# Tuning a minibinder against a Bacillota DNA methyltransferase

The target is methylated-DNA--protein-cysteine methyltransferase, a DNA repair protein, from Bacillota, and the binder is a 90-residue minibinder. All structures and outcomes described here are computed, and none has been measured.

Target sequence: MNYAFSYSTCAGDVVIVEDGSSVTSIFFGNDIPPDAVYSETPLLKKAFNQVQEYLRGDRREFSLPIKLEGTDFQKAVWDALLSIPYGETKSYSEIASAVGNPRSQRAVGSACSKNPILLVVPCHRVVSSSGATSGYAAGVALKEKLLELEKRISQSFDSSHIV

Starting design: HSSFFSSEEEREEERERRERQFARMLKHLRKLLRRLRRILRSGAKDEKAIKRIARLLEIIRETREWIRKRANPEQRKELEKFMEEFLKEQ

Two binder helices lie across strands and loops near the target's N-terminus. On helix 1, Gln21, Met25 and His28 surround target Tyr38, while Arg24 forms a salt bridge with target Asp13. Lys27 and Lys31 pair with target Asp31, and Leu32 and Arg35 rest against target Pro34.

On helix 2, Glu58 and Ile59 meet target Met1, with Ile59 also reaching Asp35 and Val37. Glu62 hydrogen-bonds to target Tyr3, Thr63 bonds to the backbone of target Tyr38, and Trp66 covers target Phe5, Ser39 and Glu40.

Each mutant carries several binder changes and is compared with the current lead, initially the starting design.

## R24S+R35L+E58D+T63V

Predicted binding is much weaker, and the mutant is dropped. It cannot be placed reliably on the target, so any explanation rests on the old contacts. Serine cannot reproduce Arg24's salt bridge to target Asp13, and valine lacks the hydroxyl with which Thr63 can bond to the target backbone. Either loss may contribute.

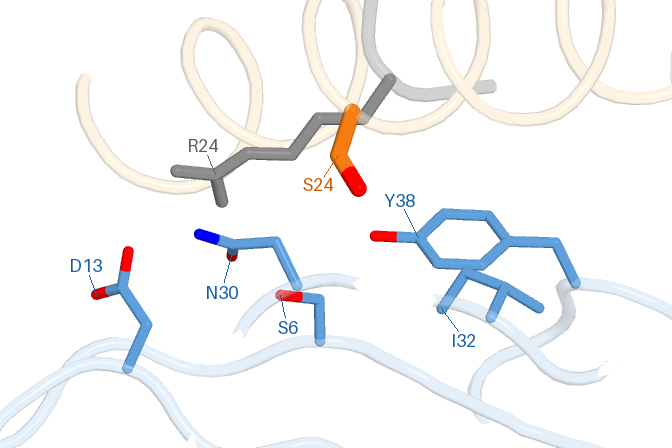
R24S beside target Asp13, Asn30 and Tyr38, with the old side chain gray, the new one orange and target residues blue. The close-ups each come from a single predicted structure, whose polar contacts are dashed; the description keeps to bonds found in a majority of the models.

## R17E+E62K

This pair gives stronger predicted binding and becomes the current lead. Glu17 grazes target Ser8, where Arg17 had no lasting contact. Lys62 keeps the hydrogen bond to target Tyr3 and the contact with Val37. Lysine might suit this generally acidic surface better than glutamate, but such similar contacts do not explain the gain.

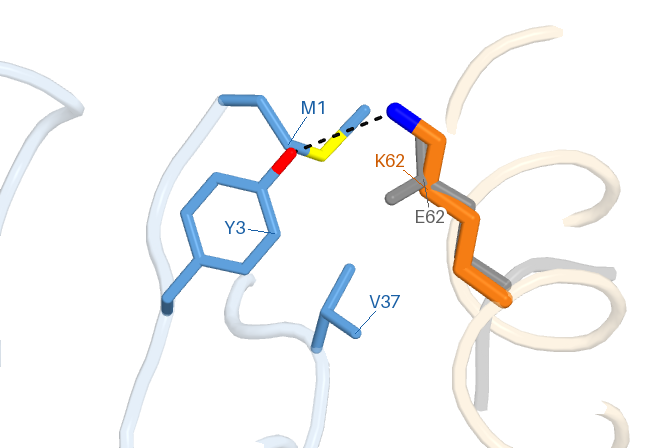
E62K with target Met1, Tyr3 and Val37.

## Q21I+K31H+K62E+T63S

Here predicted binding is far weaker, so the lead stays. Ile21 still lies against target Phe5 and Tyr38, but lacks the amide side chain of Gln21 and loses the lead's bond to the Ser6 backbone. His31 gives up the lead's bond to the target Ile32 backbone, and Glu62 does not bond to Tyr3. Ser63 preserves threonine's backbone bond, so the likelier cost is the polar contacts lost elsewhere.

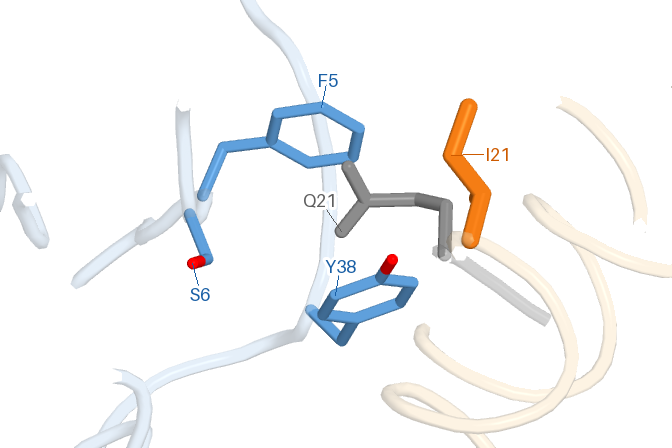
Q21I with target Phe5, Ser6 and Tyr38.

## K27N+H28V+K62M+W66E

The mutant is set aside with much weaker predicted binding. Asn27 loses the salt bridge to target Asp31. Val28 and Met62 retain nonpolar contacts but cannot hydrogen-bond through their side chains, and the bonds to target Ala36 and Tyr3 disappear. Glu66 bonds to target Ser39 but leaves Phe5 and Glu40. Binder Arg70 reaches both instead, apparently without making up the deficit.

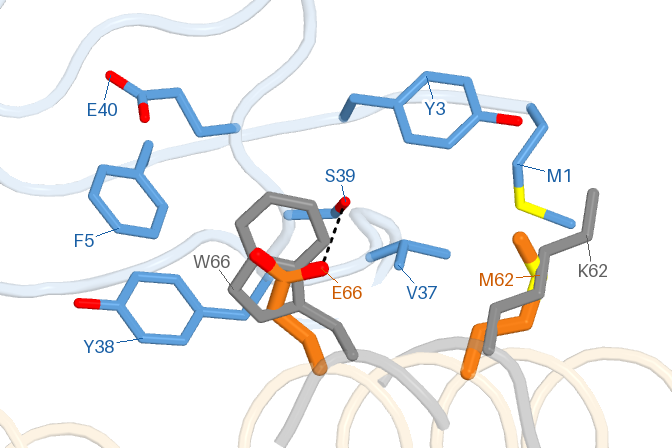
W66E and K62M with target Tyr3, Phe5, Val37, Ser39 and Glu40.

## Q21W+R24E+R55Q+E58A

Predicted binding becomes far weaker, and the lead is unchanged. No dependable binding arrangement emerges. Glu24 would put a negative charge where arginine paired with target Asp13, inviting repulsion, and Trp21 may be too bulky for glutamine's place between target Phe5, Ser6 and Tyr38.

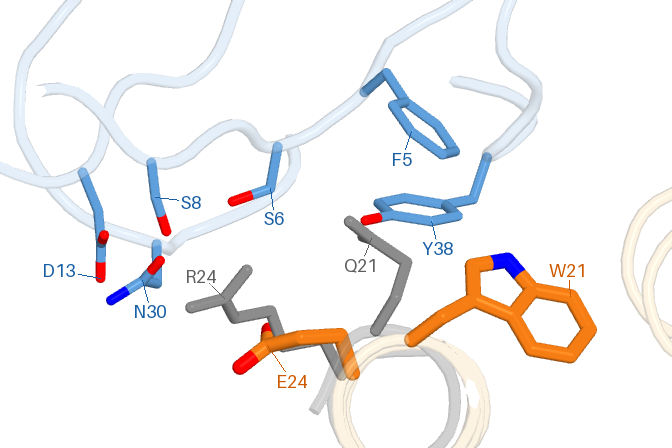
R24E and Q21W with target Phe5, Ser6, Asp13 and Tyr38.

## K27R+R55E+I59V+T63S

Although most of these changes are conservative, predicted binding is much weaker and none is kept. Arg27 trades the salt bridge with target Asp31 for a hydrogen bond to Asn30, while binder Lys31 picks up Asp31. The shorter Val59 no longer reaches target Asp35, and Glu55 loses arginine's faint contacts nearby. Ser63 again keeps its backbone bond. A looser fit around Asp35 is a possible cause, though the contact changes are modest for so large a drop.

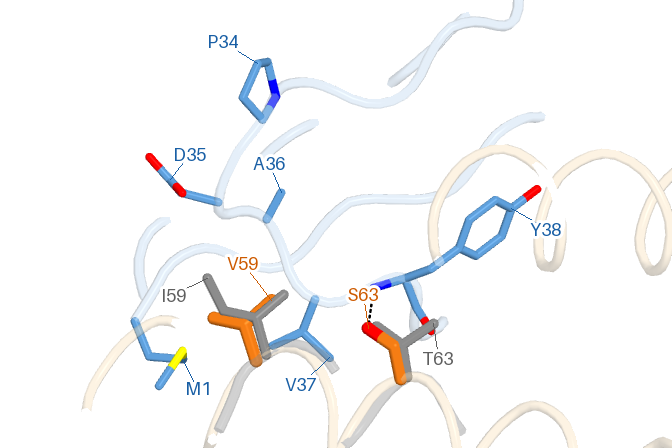
I59V and T63S with target Met1, Asp35, Val37 and Tyr38.

## R35N+E58P+I59G+K62A

Much weaker predicted binding rules this mutant out, and its position on the target is uncertain. Proline and glycine side by side are likely to destabilize helix 2. Gly59 and Ala62 also remove the side chains that covered target Val37 and bonded to Tyr3, so both folding and fit may suffer.

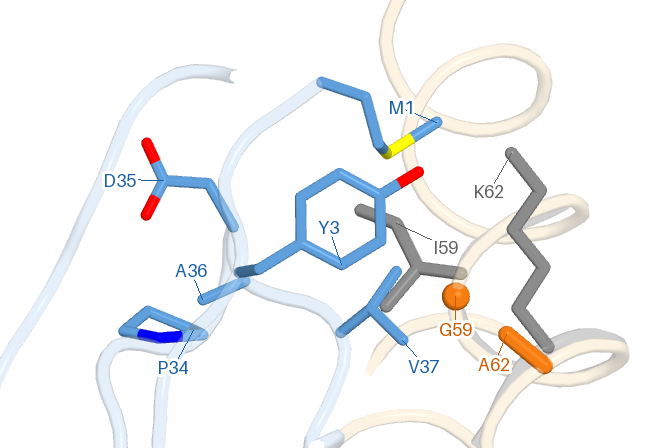
I59G and K62A, with the mutant overlaid on the earlier design's pose, near target Met1, Tyr3, Asp35 and Val37.

## E17S+Q21Y+M25Y+H28Y

The lead holds, as predicted binding is far weaker for this mutant, which finds no well-defined placement. Binder positions 21, 25 and 28 fall on successive helical turns, all against target Tyr38. Tyrosines at all three probably crowd that ring and disrupt the hydrogen bonds made by Gln21 and His28.

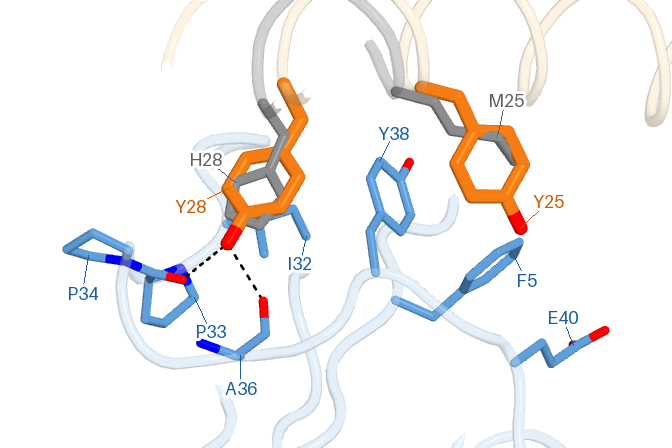
H28Y and M25Y with target Phe5, Ile32, Ala36 and Tyr38.

## E17F+R24K

With these two changes, predicted binding is much weaker, and both are discarded. Phe17 gains contact with target Tyr7 and Ser8. Lys24 stays against target Asn30 and Tyr38 and bonds to Asn30, but the Asp13 salt bridge is gone despite the retained charge. Farther along the helix, binder Lys31 and Leu32 lose their contacts with target Ile32 and Pro34, respectively, suggesting that the helix sits differently.

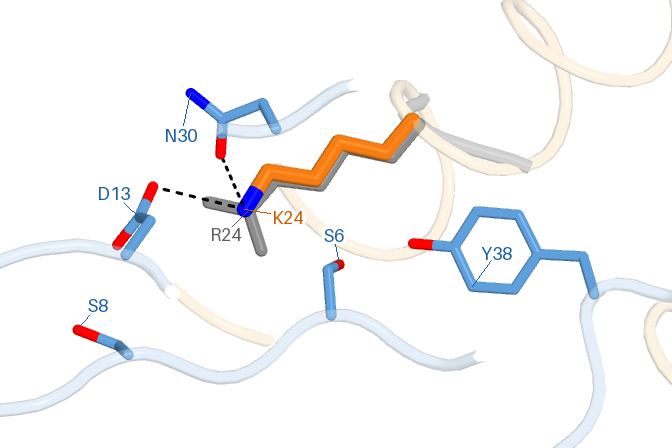
R24K with target Asp13, Asn30 and Tyr38.

## Q21T+R24P

Predicted binding is far weaker than the lead's, so the pair is not kept. Of glutamine's partners, the short Thr21 retains only target Phe5. Pro24 touches target Tyr38 but loses Asp13 and Asn30. A mid-helix proline may also distort the backbone, which could explain why binder Lys27 parts from target Asp31.

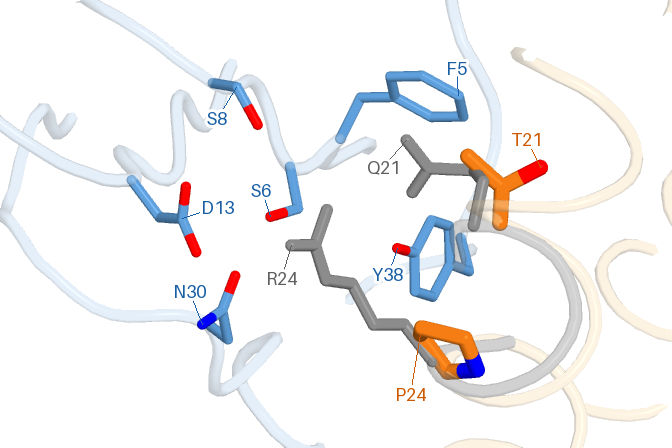
R24P and Q21T with target Phe5, Ser6, Asp13, Asn30 and Tyr38.

## M25R+R35Q+I59A+W66E

This mutant is rejected for much weaker predicted binding, with no trustworthy model of the complex. Ala59 offers little surface to target Met1 and Val37. Arg25 and Glu66 put charges where methionine and tryptophan covered target Phe5. A loss of nonpolar contact across both helices is a plausible cause.

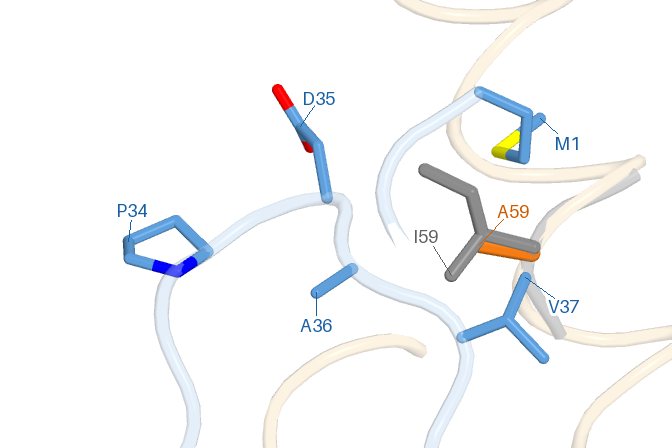
I59A with target Met1, Asp35 and Val37.

## R24L+M25Q+I59L+W66Y

Predicted binding is stronger, and all four changes enter the current lead. Leu24 stays against target Asn30 and Tyr38 but cannot pair with Asp13. The unchanged binder Arg20, a turn away, takes over that salt bridge and also hydrogen-bonds to target Ser6 and Ser8. This suggests that having a partner for Asp13 matters more than which position supplies it.

Gln25 keeps target Tyr38 but leaves Phe5. Leu59 adds target Ala36 to isoleucine's contacts, and Tyr66 covers the same residues as tryptophan did. Since the changes arrive together, none can be credited alone.

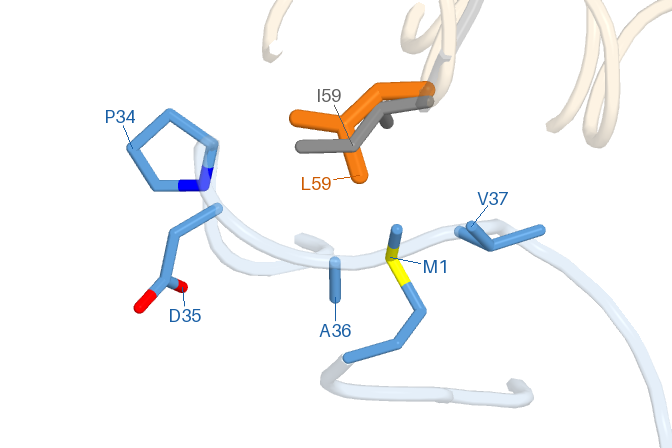
I59L with target Met1, Asp35, Ala36 and Val37.

## R20K+L24I+R55L+E58K

Against the new lead, predicted binding is much weaker, and the mutant is dropped. Lys20, Ile24 and Lys58 make no persistent target contacts, and Leu55 only brushes target Pro34. Binder Lys62 also loses its bond to target Tyr3. Lysine may be unable to replace Arg20's broad guanidinium group, which can donate hydrogen bonds in several directions, but the losses extend well beyond that position.

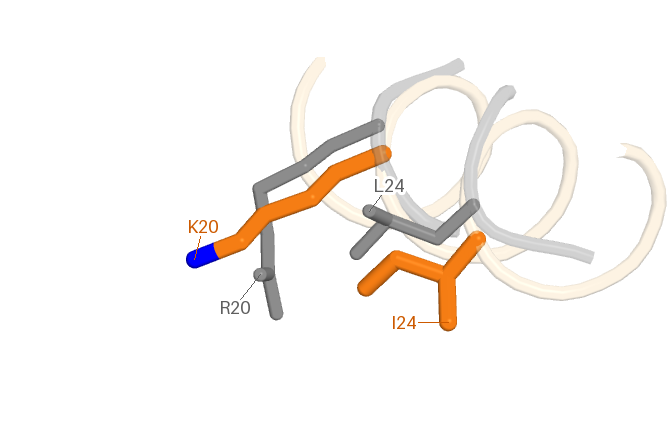
R20K and L24I, with the old binder overlaid on the new pose and no target residue near enough to draw.

## Q21S+H28I+K31G+E58G

The result is far weaker predicted binding with no reliable placement, so the lead remains. Ser21 is probably too short to span target Ser6 and Tyr38, and Ile28 cannot make histidine's bond to the target Ala36 backbone. The glycines remove side chains that met target Ile32, Pro34 and Met1, and may loosen both helices.

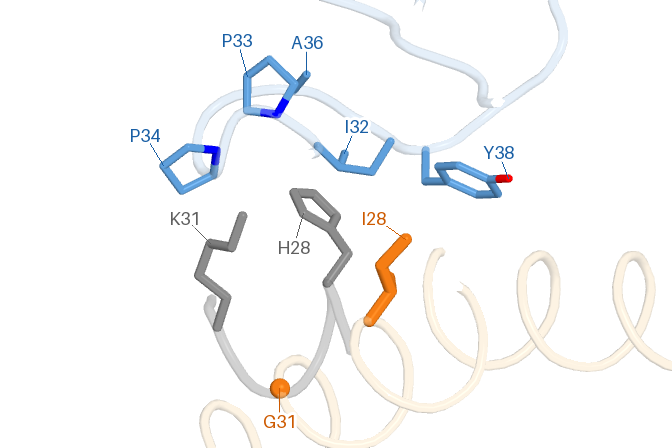
H28I and K31G with target Ile32, Pro34, Ala36 and Tyr38.

## R20H+R55Y+L59W+Y66L

These changes also make predicted binding much weaker and are not adopted. The binding geometry is unresolved. Shorter and usually neutral, His20 is unlikely to sustain arginine's network around target Asp13. Trp59 may overfill leucine's space beside target Ala36 and Val37, while Leu66 removes the ring that lay against target Phe5.

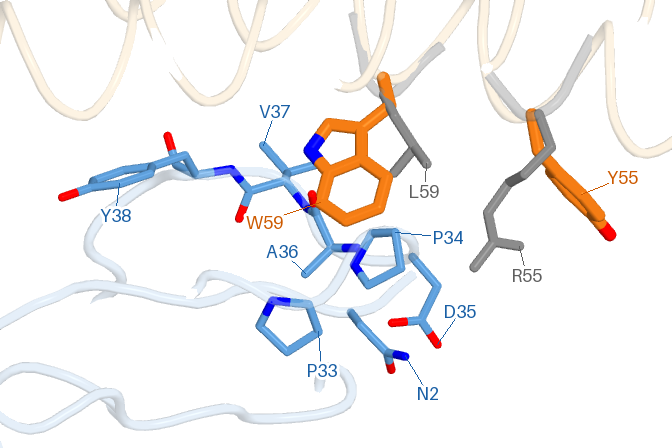
L59W and R55Y, with the mutant overlaid on the earlier design's pose, near target Asn2, Asp35, Ala36 and Val37.

## The final design

The best design overall combines R17E+E62K with R24L+M25Q+I59L+W66Y. Its predicted binding is stronger than that of the starting design, and its interface is modelled with confidence.

Final sequence: HSSFFSSEEEREEEREERERQFALQLKHLRKLLRRLRRILRSGAKDEKAIKRIARLLELIRKTREYIRKRANPEQRKELEKFMEEFLKEQ

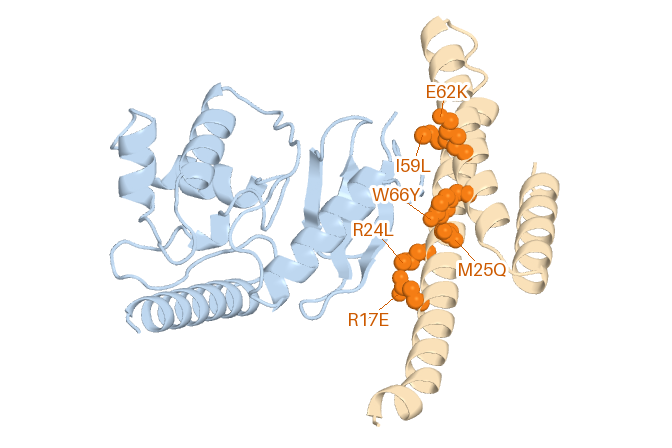
The whole final complex, with the target pale blue, the binder pale orange and side chains that differ from the start as orange spheres.

## What the predictions favor

On binder helix 1, the predictions favor an arginine that reaches target Asp13, supplied by position 20 when position 24 is leucine. Around target Tyr38, they favor Gln21 and His28, which combine close contact with hydrogen bonds to the target backbone, alongside Leu24 and Gln25. Lys31, Leu32 and Arg35 cover target Pro34.

On helix 2, they favor a medium-sized aliphatic residue at 59, with leucine reaching from target Met1 to Val37. Lys62 and Thr63 supply hydrogen bonds to target Tyr3 and the Tyr38 backbone, and an aromatic ring at 66 covers target Phe5.

The predictions argue against leaving target Asp13 unpaired, crowding Tyr38 with large rings, shrinking or greatly enlarging binder residue 59, and putting proline or glycine in the helices. Even swapping arginine for lysine at 20 or 24 deserves caution. Because every mutant combines changes, these preferences are inferences from groups of changes.